# Mutating a nanobody against a Streptomyces phosphopantetheine-binding protein

The target is a phosphopantetheine-binding protein from Streptomyces.

Target sequence: MSQDRTDSHVKPNMQLHTSGGPRMADSAVEKFDALVALIRDVKPSLNSTQITAEHSVVEDLGLDSLDILQLSRKVNRDFGGTFDLEEWESDSDTHHRSVGSILRHLESATV

Starting nanobody, numbered sequentially along the chain: QWQLVESGGGLVQAGGSLRLSCTASGFSVRSHPTGWYRQTAGNEREWVAFILPGGFEIYADSVKGRFTISRDNAKNTVYLQMNSLKPEDTAVYYCATEENVDSILDPDNLYWGQGTPVTVSS

All structures and binding effects here are predicted from computer models, not measured.

## Step 1: P53→H/Y59→S/L105→Y

With P53→H/Y59→S/L105→Y, predicted affinity falls sharply from that of the starting design, which remains the reference.

In the reference, binder L105 in CDR3 rests against target L69, Q70 and R73. In CDR2, Y59 has a backbone hydrogen bond to target S65, and P53 grazes target E86. The variant cannot be placed reliably, so its contacts are unknown. Tyrosine may be too bulky for the space leucine fills, but its effect cannot be separated from the other mutations.

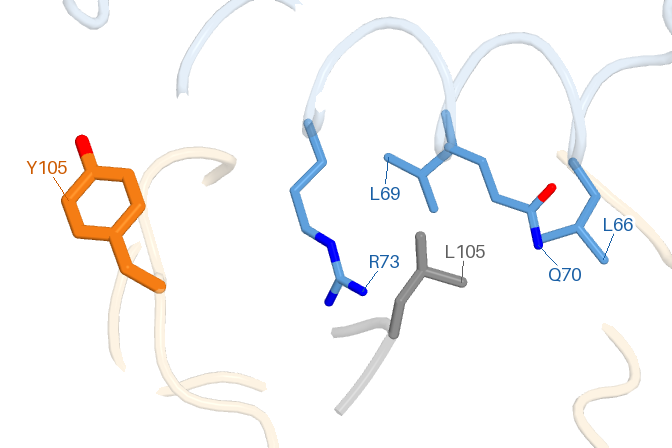
L105→Y near target L66, L69, Q70 and R73, with the variant overlaid on the earlier pose, the old side chain gray, the new one orange and target residues blue. Only one of the repeated predictions is pictured each time, with dashes for its possible hydrogen bonds; the discussion ignores those that don't recur across predictions.

## Step 2: G54→A/E57→D/V101→I

Under G54→A/E57→D/V101→I, interaction with the target is predicted to be strongly disfavoured. The reference is unchanged.

Binder G54 starts with a backbone hydrogen bond to target E86, while E57 only brushes target S65, and V101 target L69 and E86. Although the mutations look conservative, no dependable pose emerges. One possibility is that CDR2 needs glycine's backbone freedom at 54, which even a methyl group restricts.

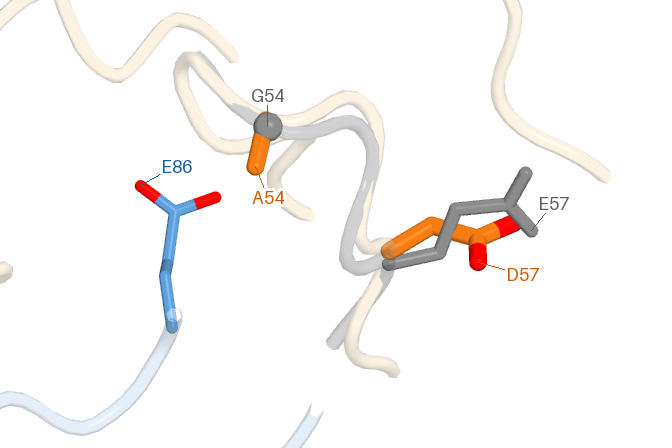
G54→A/E57→D and target E86, with the variant overlaid on the earlier pose.

## Step 3: P33→L/I104→L/L105→V

Judged against the reference, the P33→L/I104→L/L105→V variant's predicted hold on the target is firmer. It becomes the reference.

Binder P33 in CDR1 has no consistent contact, whereas leucine there reaches target L69, a natural hydrophobic partner. Binder residue 104 moves from target L69 to K74, whose long carbon chain can support a leucine. The smaller V105 sits against target L66 and Q70 and adds a backbone hydrogen bond to Q70.

The binder also repositions. Its W47 trades target L69 for S65, its F50 meets target L66, and its F56 meets target E86, while L52 and G54 lose their hold on E86. The gain may reflect this overall fit, and it belongs to the mutations as a set.

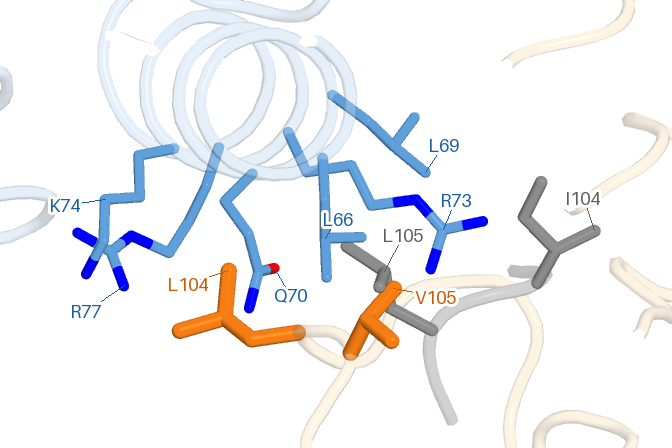
I104→L/L105→V with target L66, L69, Q70, R73, K74 and R77.

## Step 4: G54→Y/E98→Q/V101→E

The mutant G54→Y/E98→Q/V101→E is classified in the prediction as strongly affinity-reducing, and is dropped.

In the reference, binder E98 forms a salt bridge with target R73. Binder G54 and V101 lie just within reach of target E86 and R73, respectively. The variant has no trustworthy pose. Neutral glutamine cannot keep the charge pairing, and tyrosine may crowd CDR2, so either could contribute.

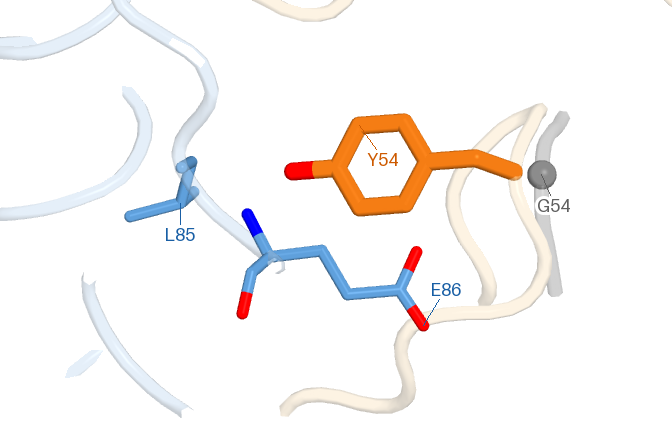
G54→Y near target L85 and E86, with the variant overlaid on the earlier pose.

## Step 5: F56→N/S103→Y/L104→T

Evaluated next is F56→N/S103→Y/L104→T. This binder is predicted to bind about as strongly as the reference, and is not carried forward.

Binder F56 spreads over target L85, E86 and E89, whereas N56 concentrates on E86, adding backbone and side-chain hydrogen bonds. Binder Y103 keeps serine's backbone bond to target R73. The shorter T104 gives up close contact with target K74. Elsewhere, binder D106 gains a hydrogen bond to target Q70, and W47 leaves target S65. The new polar contacts may roughly offset the lost packing.

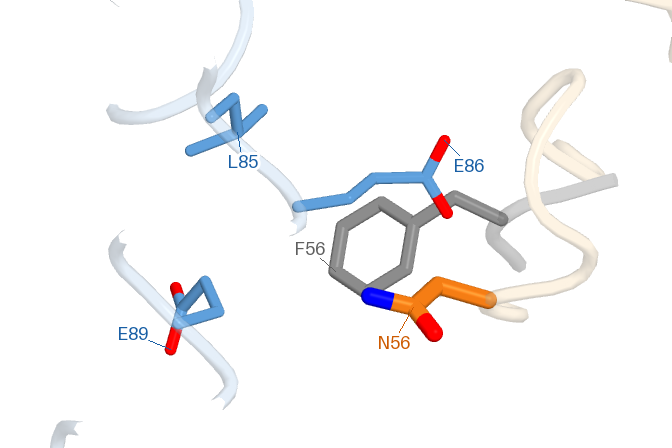
F56→N with target L85, E86 and E89.

## Step 6: L33→D/V101→R/L104→H

If the binder takes on L33→D/V101→R/L104→H, its engagement with the target is expected to be severely impaired. The reference stands.

Binder L33 and L104 lie against target L69 and K74, respectively, and V101 skims target R73. With no reliable pose for the variant, only chemistry offers a guide: aspartate would put a charge against a hydrophobic leucine, and arginine would approach an already positive stretch of the target.

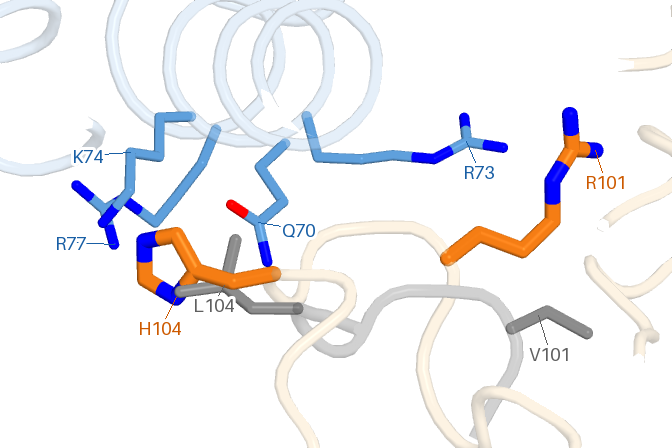
V101→R/L104→H with target Q70, R73, K74 and R77.

## Step 7: F56→L/Y59→H/N100→D

With F56→L/Y59→H/N100→D, the binder's predicted affinity rises. All three mutations enter the reference.

Binder L56 gives up target L85 but stays against E86 and E89, and gains a backbone hydrogen bond to E86. Its neighbours close in as well: G54 and G55 form backbone bonds to target E86, and L52 settles against it. Binder residue 59 still only grazes target S65, and residue 100 has no stable contact before or after.

Backbone amides are good partners for a carboxylate, and the smaller leucine plausibly lets CDR2 gather around the target's glutamate. This step alone does not isolate that effect.

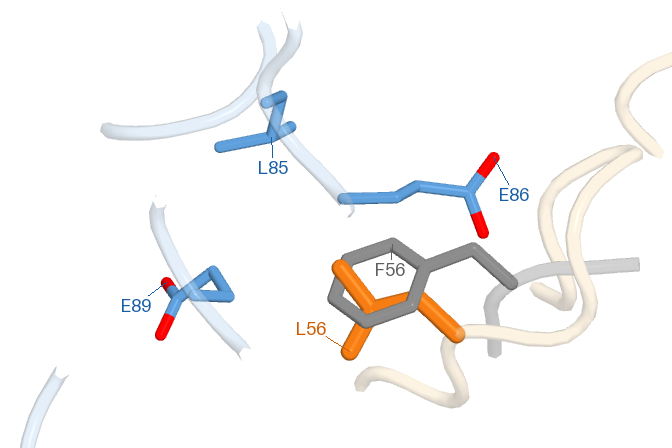
F56→L with target L85, E86 and E89.

## Step 8: I58→H/V101→W/S103→Q

Under I58→H/V101→W/S103→Q, the modelled interaction is heavily disfavoured, so the reference is kept.

Binder I58 covers target S65 and L69. Binder S103 has a backbone hydrogen bond to target R73, which V101 touches lightly. The variant finds no convincing pose. Polar histidine may suit target L69 poorly, and tryptophan may be too large beside R73, but neither is tested alone.

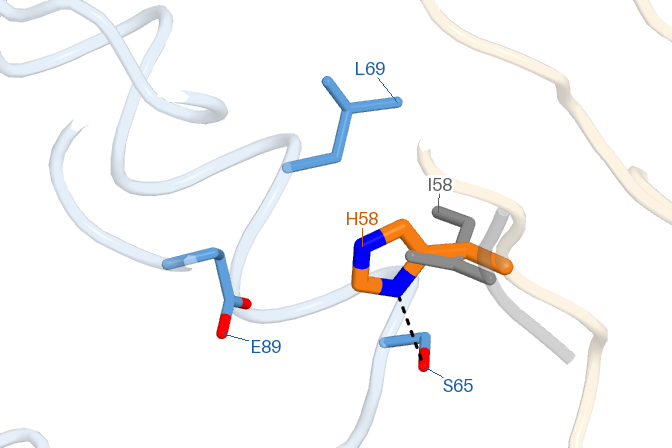
I58→H with target S65, L69 and E89.

## Step 9: L52→V

Judged against the reference, the L52→V variant's computed hold on the target is far looser. Leucine stays.

Binder L52 lies against target E86, but V52 meets target L69 in a shifted pose. The backbone bonds from binder G54, G55 and L56 to E86 all disappear. New contacts, from binder L33 to target R73, W47 to target D64 and I58 to target L66, do not compensate. Leucine's length and shape appear to keep CDR2 aligned on E86 in a way that the shorter, β-branched valine does not.

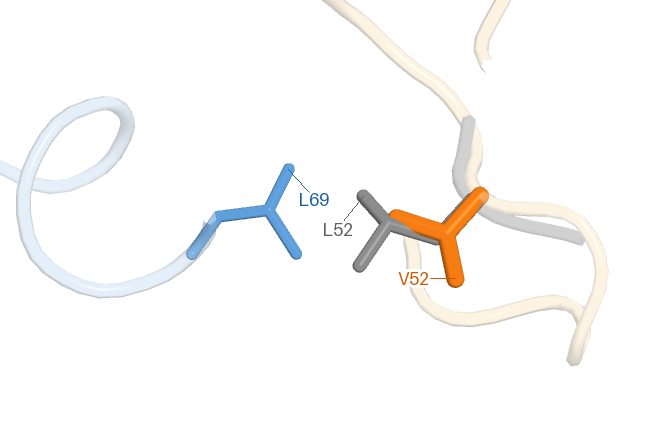
L52→V and target L69, with the old binder overlaid on the new pose.

## Step 10: G54→H

For the mutant G54→H, the predicted classification is strongly affinity-reducing. Glycine is retained.

Binder H54 leans on target E86 but lacks glycine's backbone hydrogen bond to it. Binder L52 slips from target E86 to L69, and L56 loses target E89, although V105 picks up target L66. This single mutation suggests that a side chain at 54 disturbs the loop's fit, in keeping with the combinations containing alanine or tyrosine there.

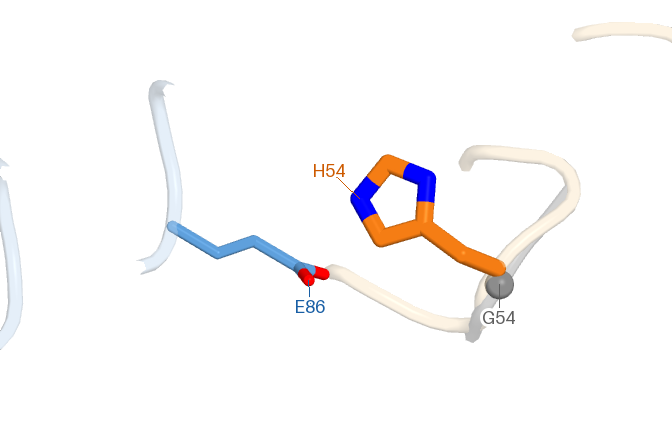
G54→H and target E86, with the old binder overlaid on the new pose.

## Step 11: V101→P

V101→P is evaluated alone. This binder is predicted to bind more strongly than the reference, and replaces it.

Where valine hardly reaches target R73, binder P101 makes a backbone hydrogen bond to it. Proline has no amide hydrogen, so it takes part through its carbonyl, which its rigid ring may hold in a useful orientation. Binder F50 also gains target L69, and L104 takes over from V105 in packing against target Q70. The benefit seems to come from the shape of CDR3.

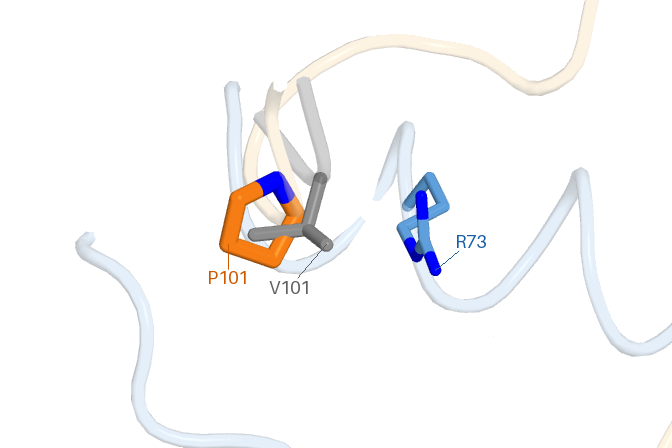
V101→P with target R73.

## Step 12: L56→F/D100→N/D102→F

If the binder takes on L56→F/D100→N/D102→F, its engagement is predicted to be greatly impaired. None of these mutations is kept.

Binder F56 still lies against target E86 and E89, but the backbone bonds to E86 from binder residues 55 and 56 vanish, and F50 leaves target L69. Binder positions 100 and 102 have no lasting target contact in either design. The changes point toward the ring at 56, though indirect effects on CDR3 remain possible.

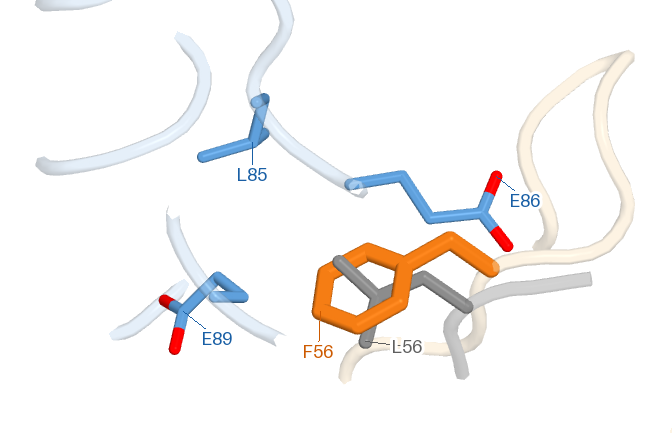
L56→F with target L85, E86 and E89.

## Step 13: L56→Y

With L56→Y, computed affinity falls steeply, and the reference keeps leucine.

Binder Y56 preserves the backbone bond to target E86 and the packing against E86 and E89. The losses lie elsewhere: binder G55 no longer bonds to target E86, and F50 parts from target L69. The same losses accompany phenylalanine in step 12, suggesting that an aromatic ring here unsettles other parts of CDR2 even when its own contacts look sound.

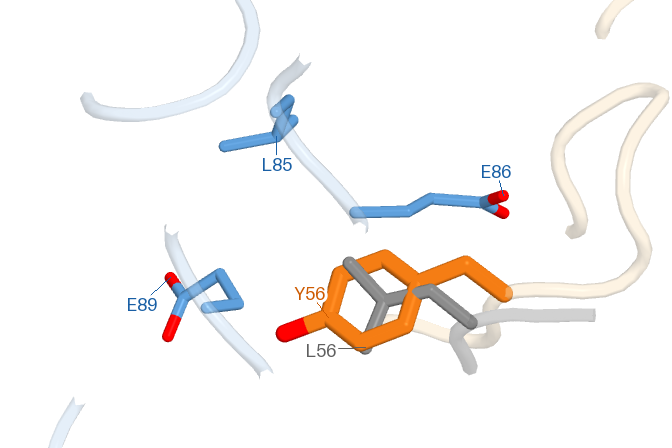
L56→Y with target L85, E86 and E89.

## Step 14: L52→H/L56→R/S103→D

Under L52→H/L56→R/S103→D, interaction with the target is expected to be strongly disfavoured. The variant is set aside.

Binder R56 forms a salt bridge with target E86 and touches L85, while H52 moves to target L69 and R73. The pose shifts, bringing binder W47 to target D64 and I58 to target L66. Binder residues 54 to 56 lose their backbone bonds to target E86, residue 103 loses its bond to target R73, and F50 leaves target L69. The new charge pair apparently cannot make up for these losses.

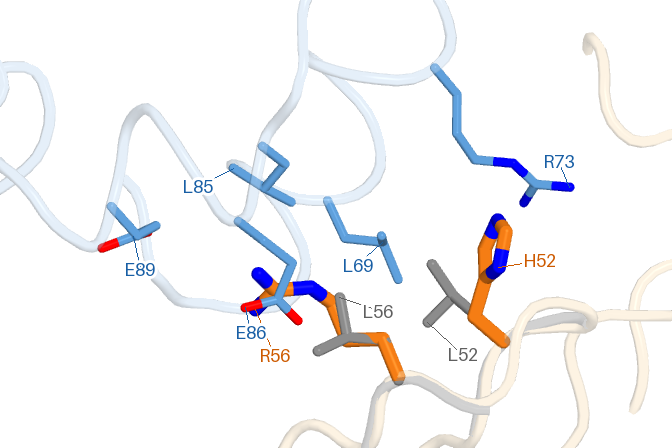
L52→H/L56→R with target L69, R73, L85, E86 and E89, the old binder overlaid on the new pose.

## Step 15: F50→H/G54→I/L56→V

Judged against the reference, the F50→H/G54→I/L56→V variant's predicted hold is much looser. The reference remains.

Binder F50 spans target L66 and L69, while G54 and L56 bond to target E86 through the backbone. No reliable pose shows what replaces these contacts. Histidine is a more polar partner for the target's leucines, and β-branched residues at 54 and 56 may strain the loop.

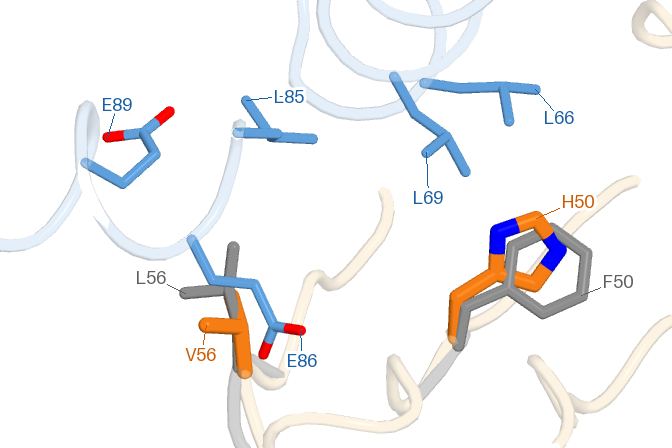
F50→H/L56→V with target L66, L69, L85, E86 and E89, the variant overlaid on the earlier pose.

## Step 16: L52→R/G55→N/S103→Q

The mutant L52→R/G55→N/S103→Q is predicted to be strongly affinity-reducing, and is not adopted.

Despite its complementary charge, binder R52 only skirts target E86, along with L69 and L85. Binder N55 and Q103 lose their backbone bonds to target E86 and R73, respectively. Binder G54 and L56 also lose their bonds to E86, and F50 leaves target L69. Binder W47 meets target D64 and I58 meets target L66, as in both earlier replacements of L52, so these gains may signal a less favourable seating.

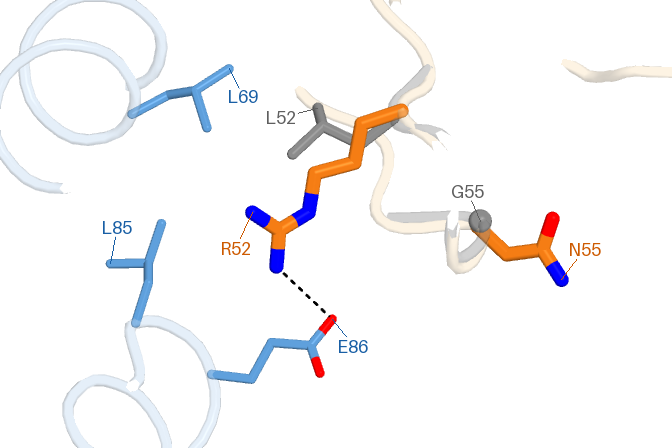
L52→R/G55→N with target L69, L85 and E86, the old binder overlaid on the new pose.

## Step 17: G55→F

On evaluation, the G55→F binder is predicted to bind far more weakly than the reference, which keeps glycine.

The backbone bond from binder residue 55 to target E86 survives, but its surroundings change. Binder L52 moves from target E86 to L69, L56 exchanges target E89 for L85, I58 gains target L66, and F50 loses target L69. The ring seems to disturb neighbouring residues without finding a packing partner on the target.

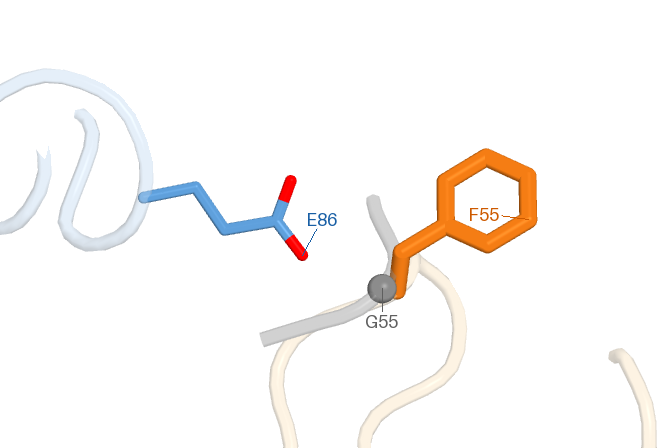
G55→F with target E86.

## The final design and what the target wants

The best design is the step 11 reference, carrying P33→L/F56→L/Y59→H/N100→D/V101→P/I104→L/L105→V. It is predicted to bind far better than the start, and its interface is modelled with confidence.

Final sequence: QWQLVESGGGLVQAGGSLRLSCTASGFSVRSHLTGWYRQTAGNEREWVAFILPGGLEIHADSVKGRFTISRDNAKNTVYLQMNSLKPEDTAVYYCATEEDPDSLVDPDNLYWGQGTPVTVSS

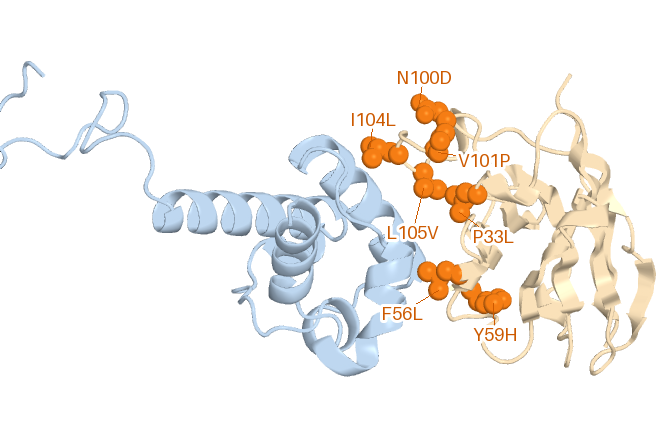
The whole final complex, with the target pale blue, the binder pale orange and side chains that differ from the start as orange spheres.

Around target E86, the predictions favour backbone hydrogen bonds from binder residues 54 to 56, with glycine at 54 and 55 and leucine at 52 and 56. Single mutations support each of these choices.

Over target L66 and L69, they favour a hydrophobic surface, supplied by binder L33, W47, F50 and I58. At target R73, they favour an acid at binder 98 and backbone bonds from P101 and S103, with aliphatic L104 and V105 lying along the same target helix. Among these residues, only the proline's contribution is isolated. Binder D61 remains near the like-charged target D64, a pairing no step tests.

The predictions argue against side chains at binder 54 or 55, shortening L52, and aromatic rings at 56. Less certainly, they disfavour polar residues facing the target's leucines, and arginines at 52 or 56. Above all, they favour keeping the CDR2 backbone fitted around target E86 over gaining side-chain contacts that displace it.